# Designing an antibody Fv against an Actinomycetes transcriptional regulator

A lysine sits on a loop of this target, a transcriptional regulator from Actinomycetes, offering both a charged tip and a long hydrocarbon stem. Around it lie a proline, a leucine and several glutamates.

Target sequence: MDTRFAQALHALVYISETPGTASSQALAESIGTNASHVRKLTALLKQSGLVESRQGKAGFALAKPKELITLAEVYNAVYPGKKMLHVHQDPNPECPIGQHIGAVLAAAFVGLGDQLAAVLQGQSLAGLISALYRSASSTPKGNQ

Starting Fv: VH: EVQLVQSGAEVKKPGASVKVSCKASGYNFTASKIHWVRQAPGQGLEWMGRIYPGDGVTNYAQKFQGRVTMTRDTSISTAYMELSRLRSDDTAVYYCARDPPRYWGQGTLVTVSS VL: QSVLTQPPSVSEAPRQRVTISCSGSSSNSGRYYIHWYQQLPGKAPKLLIYYNNRRAAGVSDRFSGSKSGTSASLAISGLQSEDEADYYCAAHDHRSETLVFGGGTKLTVL

A model of the two together, with the target as the first chain:
Amino acid sequence: MDTRFAQALHALVYISETPGTASSQALAESIGTNASHVRKLTALLKQSGLVESRQGKAGFALAKPKELITLAEVYNAVYPGKKMLHVHQDPNPECPIGQHIGAVLAAAFVGLGDQLAAVLQGQSLAGLISALYRSASSTPKGNQ
Amino acid sequence: EVQLVQSGAEVKKPGASVKVSCKASGYNFTASKIHWVRQAPGQGLEWMGRIYPGDGVTNYAQKFQGRVTMTRDTSISTAYMELSRLRSDDTAVYYCARDPPRYWGQGTLVTVSS
Amino acid sequence: QSVLTQPPSVSEAPRQRVTISCSGSSSNSGRYYIHWYQQLPGKAPKLLIYYNNRRAAGVSDRFSGSKSGTSASLAISGLQSEDEADYYCAAHDHRSETLVFGGGTKLTVL
């Protein structure tokens, strides 16, 4: 299962909200992955204009304010050239289902893909961060 | 290296349409917005609108609403701006630029004259 | 008409400091982000300062930006003859997702 989108969002939240240095190693420790994987994620985010590295200083910074980063931009950053939903290619043409399934699924996926894209476009990194702080401030106390 | 390479200069008559292309390279085309900005001779910069290539959604400056269409082809990393019902005061250099904008194309001169 | 007002021109002697103002009609300071561009004759604009005060890569630290309320400023210290150019502010309205340029300021280094 590909968790790249969630890991990218985690990285961006960490970069935005952590005082001090947001290095590849610090990100890897926070996300629970290795530094090599984080470097791949941050390279994708840099290629998309969402993060920048600082020459002469360690770590990453957001390339634009968190209010201006949509979840759709993050999704497209880490899945370049991918449609959100895919139709398999070259099904068996000797199968009645295989002959027709591509067209039927393509029609269904266009509608669903558009709805998903619209939902992601309507949400910002700032909104996600606000939700994080609300969750942290309302964490249930144990059996005190 | 981020590059935006635009189509060449065009001469048009009033009433015609023009479509300027902007081919992007060196970054993830679908994840960054493309702005279109024009500059009439001797005048300042004027924002026309922007497109998000990831989903094709546009936002146009009110002045150009109804005359401008911004599109993209993600298979060739190219954005397009089409301006219809051209007038002589549409003579300008047209730029594409990657958000916020930071990286600019070289500009495309569009001349509208009879 | 632009909602961003810049002086049409400013001038100052070499090695001195100049400030170019950019004033908006709205006082909602959390809504707008300001970018600054330098444009040499016949060239595309070059980003100097983005999101109020961030200096673009490769831009000299002689350039700085600030924003307070409805007003933003580009400061250029240690003026050089190569700084003669047109300078534009731009406001990104993140609520409406629009961008507006100021009218531009011609800087002359005397």

All structures and effects on binding described here come from computation, and none has been measured. Numbering is sequential along each chain, not by an antibody scheme. Binder residues carry VH or VL, and unprefixed residues belong to the target. Each mutant is built on and compared with the current lead, initially the starting Fv.

## VH N28H and VH A31N

In CDR-H1, VH N28 rests against Q47 and S48, hydrogen bonding to S48 and the backbones of Q47 and N76. VH A31 nestles against S48, N76 and A77. What happens when both side chains grow?

Computed binding drops sharply. The mutant has no reliable pose, so its contacts cannot be read. Crowding against the target's helices is plausible, but neither swap can be blamed alone.

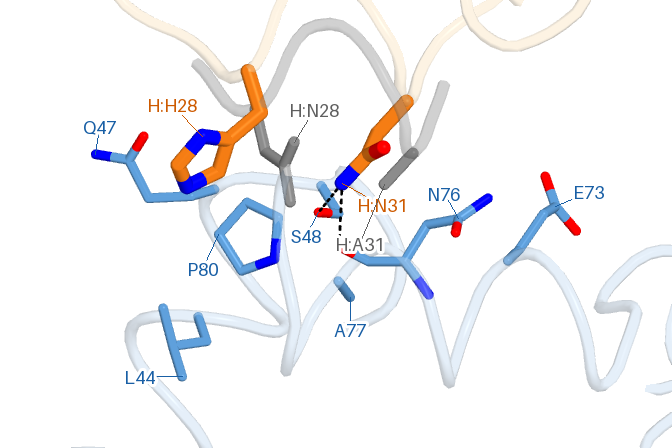
VH N28H and VH A31N near Q47, S48, N76 and A77, with old side chains gray, new ones orange and target residues blue. The close-ups each come from a single predicted structure, whose polar contacts are dashed; the text goes by what most predictions agree on, which may be fewer bonds.

## VL D93P

VL D93, in CDR-L3, makes no lasting contact with the target. What does proline do here?

The swap is predicted to improve binding, and this mutant becomes the current lead. The proline makes no lasting contact either. Elsewhere, VH D55 gains a hydrogen bond to Q121, while VH A31 eases away from A77 and VL H94 from L68. Proline restricts the backbone, so it may act through loop shape, though the contacts do not settle this.

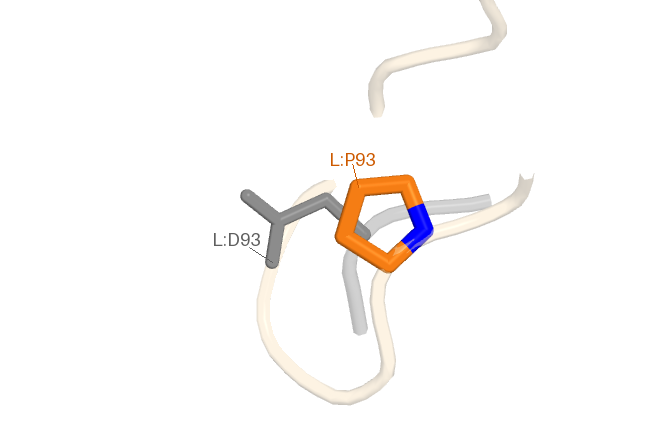
VL D93P, with no target residue close enough to draw.

## VL Y51D

The ring of VL Y51, in CDR-L2, lies against K64, the loop lysine, and against P65 and L68. How does aspartate fare in its place?

It is predicted to impair binding severely, and no dependable pose emerges. Aspartate could in principle pair with lysine, but this position probably needs a broad side chain to cover the lysine's stem and its nonpolar neighbours.

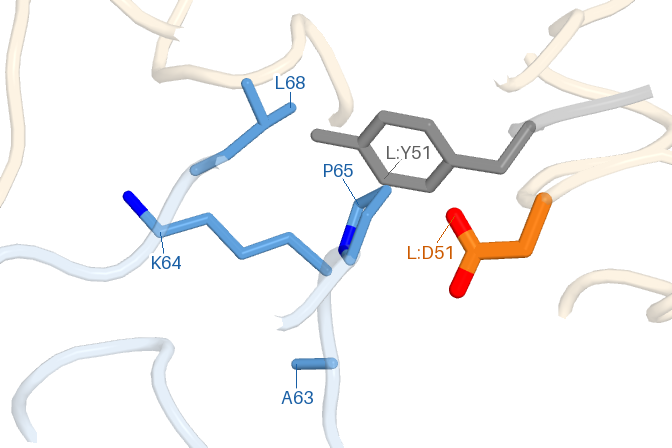
VL Y51D beside A63, K64, P65 and L68.

## VH Y27M and VH D55Q

VH Y27 in CDR-H1 grazes Q47, and VH D55 in CDR-H2 hydrogen bonds to Q121. What follows from swapping in methionine and glutamine?

Computed binding goes down, and neither swap is kept. VH M27 still grazes Q47, while VH Q55 leans on A117 and leaves Q121. VH A31 shifts from S48 to A77, and VH S32 loses its bond to the S48 backbone. The lost hydrogen bonds may explain the decline, but the swaps' effects cannot be separated.

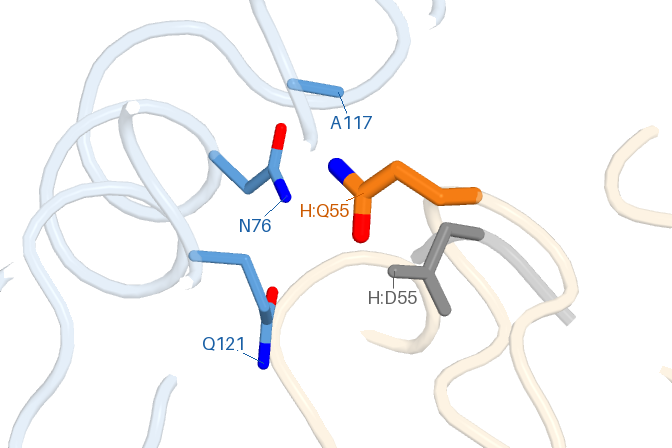
VH D55Q with N76, A117 and Q121.

## VL H94M

In the current lead, VL H94 of CDR-L3 only brushes L68. What does a flexible, nonpolar methionine change?

Computed binding stays about the same, so histidine remains. Methionine also just brushes L68, suggesting a peripheral position. VH Y52 gains bonds to the backbones of A72 and E73, and VL R54 a salt bridge to E52, while VH D55 loses its bond to Q121.

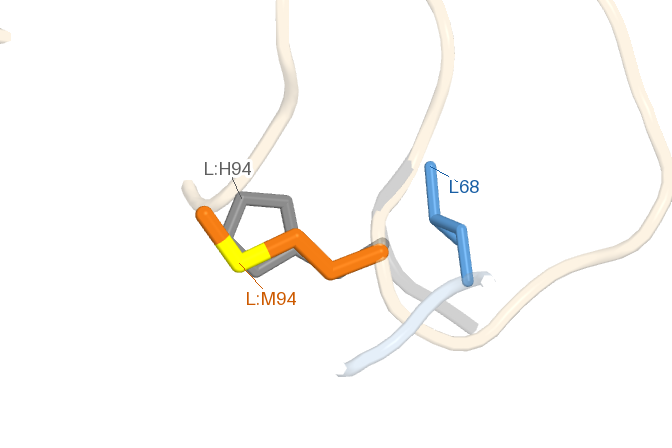
VL H94M next to L68.

## VL Y50F

The framework residue VL Y50 hydrogen bonds to E52, on a target strand. What is the effect of removing its hydroxyl?

The swap is predicted to impair binding and is dropped. Phenylalanine merely skims E52 and A63. VL R54 gains a salt bridge to E52 and VH D55 loses its bond to Q121, but both changes also accompany the neutral VL H94M, leaving the missing hydroxyl bond as the likelier cause.

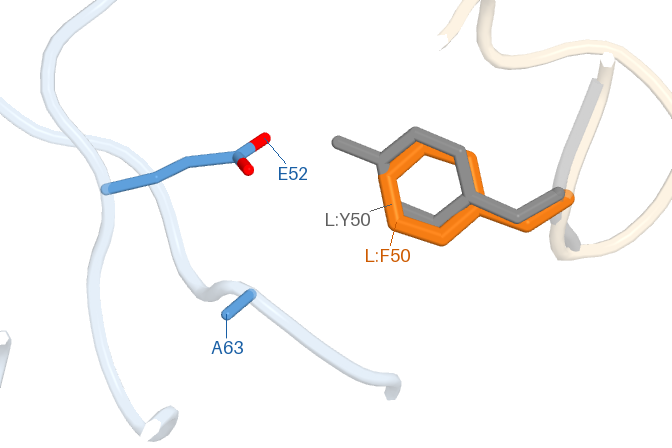
VL Y50F with E52 and A63.

## VL Y51H and VL H92L

VL Y51 covers K64, P65 and L68, and VL H92 in CDR-L3 also presses on L68. How do a smaller ring and a leucine suit this patch?

Computed binding falls steeply, with no trustworthy pose to inspect. Histidine may be too small and polar to replace the tyrosine, in keeping with the aspartate result, although the leucine could also contribute.

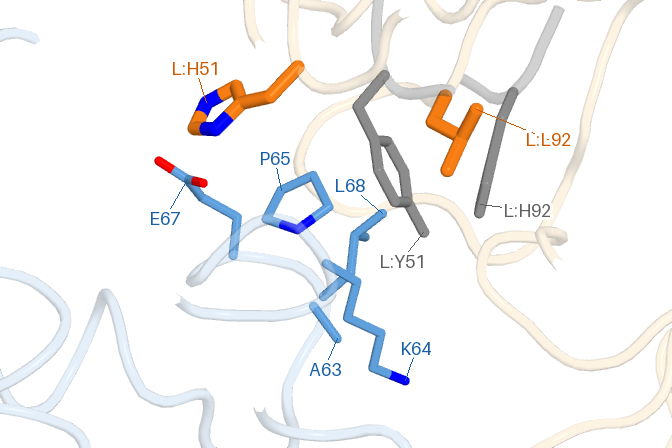
VL Y51H and VL H92L around K64, P65, E67 and L68.

## VH G54Y and VL Y51V

VH G54 in CDR-H2 scarcely reaches N76, while VL Y51 spans K64, P65 and L68. What if the first gains a ring and the second loses one?

The pair is predicted to impair binding greatly. VH Y54 lies against N76, but VL V51 holds only P65. The pose shifts: VH N28 loses its bond to S48, VH Y52 its bond to N76, and VH A31 its packing there. Reduced cover of the lysine loop, new bulk near N76, or both could be responsible.

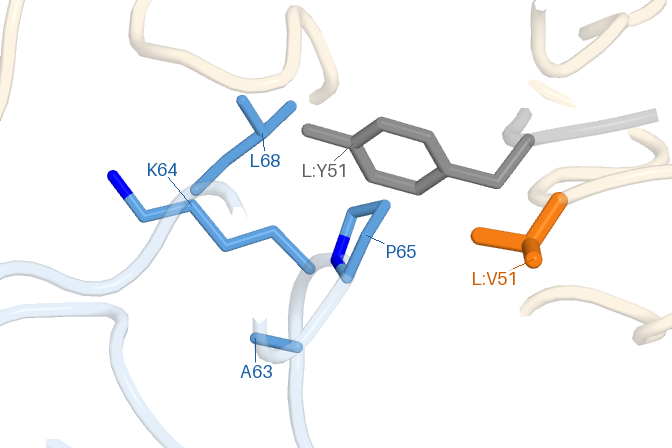
VL Y51V facing A63, K64, P65 and L68.

## VL Y51W

The current lead still sets VL Y51 against K64, P65 and L68. How does the larger tryptophan compare?

Predicted binding is essentially unchanged, and tyrosine stays. Tryptophan preserves that packing and hydrogen bonds to the A63 backbone, while VL R54 gains a salt bridge to E52. A large aromatic face appears to be what matters, and the added polar contacts bring no evident benefit.

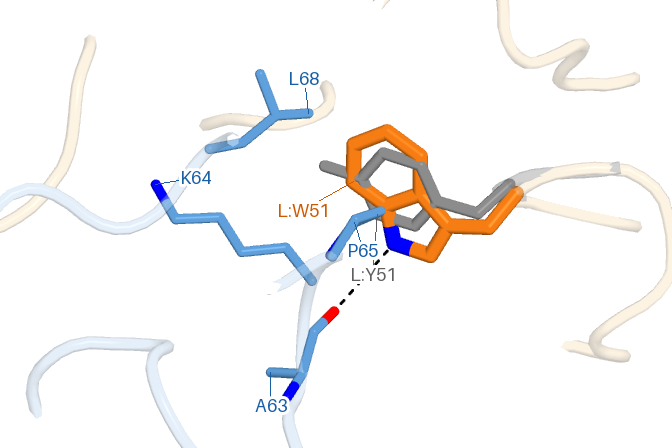
VL Y51W alongside A63, K64, P65 and L68.

## VH Y52F

VH Y52, in CDR-H2, sits against E73 and hydrogen bonds to N76. What happens when this tyrosine loses its hydroxyl?

Computed binding goes up, making this mutant the current lead. Phenylalanine settles against A72, E73 and N76. VH A31 regains A77, and VH K33 forms a salt bridge with E73, though it also nears the like-charged K64. The bare ring probably fits this helix more snugly. Compared with VL Y50F, the same chemical change gives the opposite result in different surroundings.

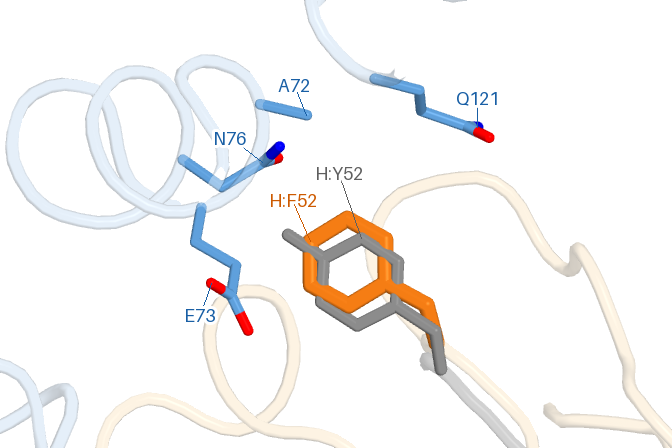
VH Y52F with A72, E73, N76 and Q121.

## VH N28K

VH N28 touches S48 and hydrogen bonds to it and to the backbones of Q47 and N76. What does a long, charged lysine do here?

It is predicted to impair binding heavily. Lysine lies along Q47 and P80 and makes none of those bonds. Asparagine's short amide seems matched to this spot in both reach and bonding pattern, which would also fit the earlier mutant containing VH N28H.

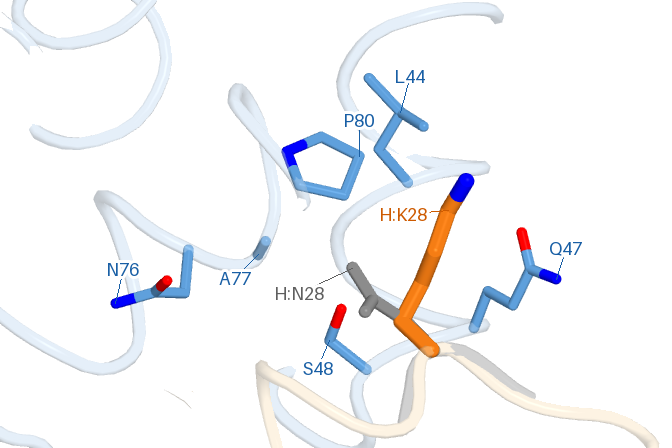
VH N28K among Q47, S48, N76 and P80.

## VL H92T and VL R95S

Within CDR-L3, VL H92 rests on L68, and VL R95 has no persistent target contact. What comes of shrinking both?

Together the swaps are predicted to improve binding, and both join the current lead. Each new residue only grazes L68, but VL E97 now packs against it and forms a salt bridge with K64. VL E97 also approaches the like-charged E73, and VH R98 loses a bond to the Q47 backbone. The smaller residues may free the glutamate to reach the target, though neither can take the credit alone.

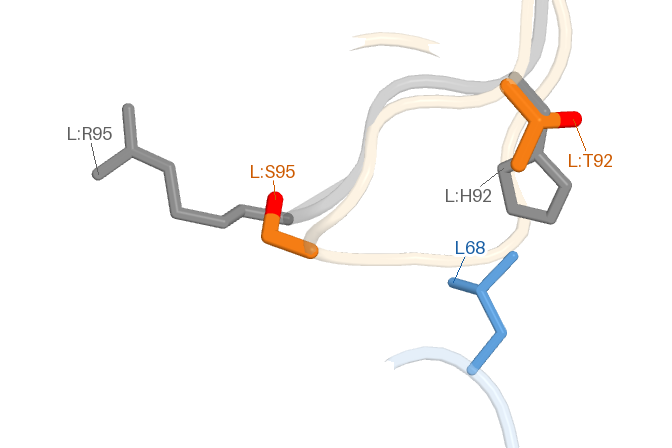
VL H92T and VL R95S near L68.

## VL G30D

VL G30, in CDR-L1, has no stable contact with the target. What does adding an acidic side chain do?

Computed binding holds about level, and glycine is retained. Aspartate finds no steady partner on the target either, presumably because it lies outside the interface.

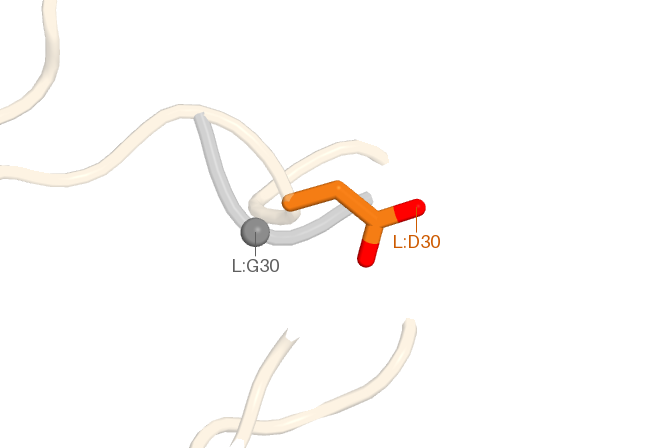
VL G30D, with no target residue near enough to show.

## VH K33Y and VL R54K

VH K33 in CDR-H1 pairs with E73 while lying near K64. VL R54 in CDR-L2 pairs with E52 and hydrogen bonds to the L62 backbone. How do tyrosine and lysine serve in their places?

Computed binding goes far down. VH Y33 touches E73 and bonds to T70 and Q121, but cannot form the salt bridge. VL K54 keeps E52 and loses L62. The salt bridge from VH R102 to E52 also disappears, as does the packing of VH A31 on S48 and VL E97 on L68. These losses probably outweigh the new bonds, although each swap's share is unknown.

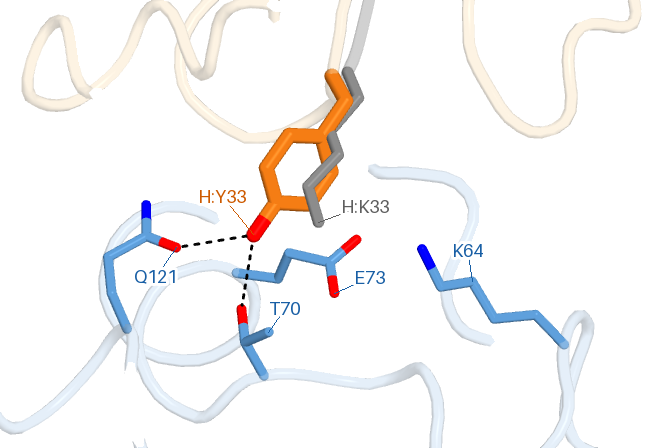
VH K33Y with K64, T70, E73 and Q121.

## VH I34M

VH I34, in CDR-H1, makes no sustained target contact. Does methionine alter anything?

Predicted binding barely moves, and the current lead stands. Methionine likewise stays clear of the target, and this position probably faces the antibody's core, where either nonpolar residue can fit.

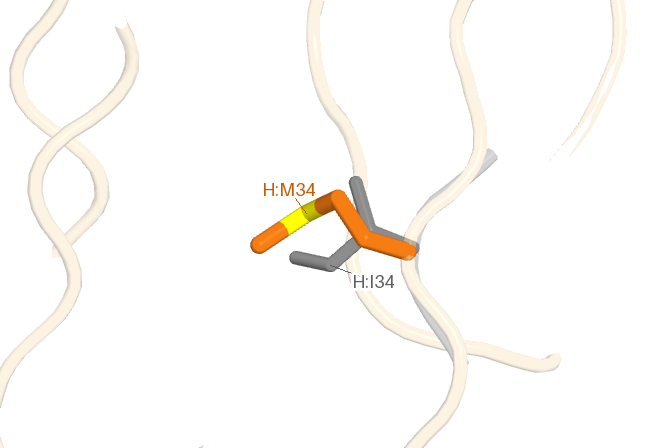
VH I34M, with no target residue within drawing range.

## VL Y33N

VL Y33, in CDR-L1, lies over P65 and L68 and hydrogen bonds to E67. What results from asparagine, another hydrogen bonding residue?

The swap is predicted to impair binding by a wide margin. Asparagine hardly reaches P65 and L68 and makes no bond to E67. VL E97 also loses its salt bridge to K64 and its packing on L68. The tyrosine likely supplies both reach and nonpolar cover, and may help position CDR-L3.

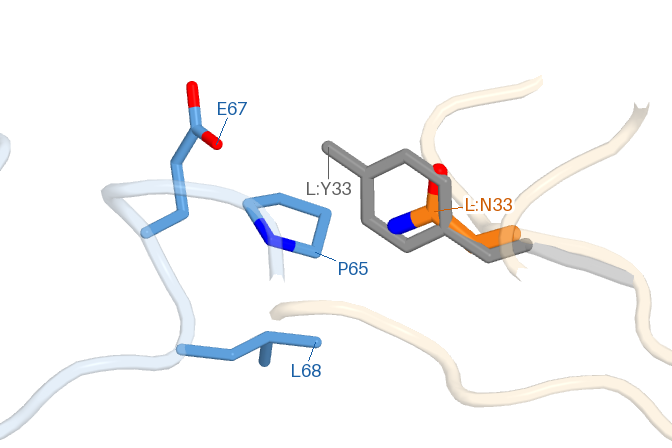
VL Y33N beside P65, E67 and L68.

## VH Y52F with VL H92T, VL D93P and VL R95S

The best design overall carries these swaps. Its computed binding is far better than that of the starting Fv, and its interface is predicted with moderate confidence.

Final Fv: VH: EVQLVQSGAEVKKPGASVKVSCKASGYNFTASKIHWVRQAPGQGLEWMGRIFPGDGVTNYAQKFQGRVTMTRDTSISTAYMELSRLRSDDTAVYYCARDPPRYWGQGTLVTVSS VL: QSVLTQPPSVSEAPRQRVTISCSGSSSNSGRYYIHWYQQLPGKAPKLLIYYNNRRAAGVSDRFSGSKSGTSASLAISGLQSEDEADYYCAATPHSSETLVFGGGTKLTVL

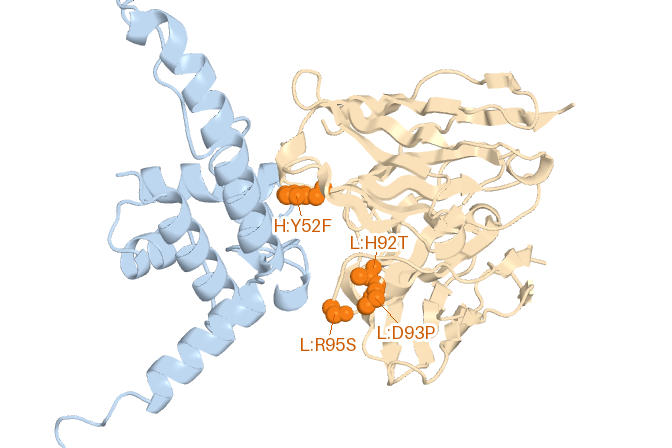
The final complex, with the target pale blue, the binder pale orange and side chains that differ from the start as orange spheres.

## What this target wants from a binder

The predictions favor large aromatic side chains over K64, P65 and L68: tyrosine or tryptophan at VL 51, and tyrosine at VL 33. Along the helices, they favor a short amide at VH 28 to bond with S48 and N76, and phenylalanine at VH 52 against A72, E73 and N76.

Polar partners complete the modelled interface. E52 takes the hydroxyl of VL Y50 and the charges of VL R54 and VH R102. E73 pairs with VH K33, and K64 with VH D99 and VL E97. In CDR-L3, proline at VL 93 and the combination of VL T92 and VL S95 are favored, apparently for indirect reasons.

The predictions argue against shrinking the VL aromatics, removing the hydroxyl that meets E52, or lengthening VH N28. Less certainly, because the evidence comes from paired swaps, they also discourage added bulk near N76 and disturbing the salt bridges to E52 and E73.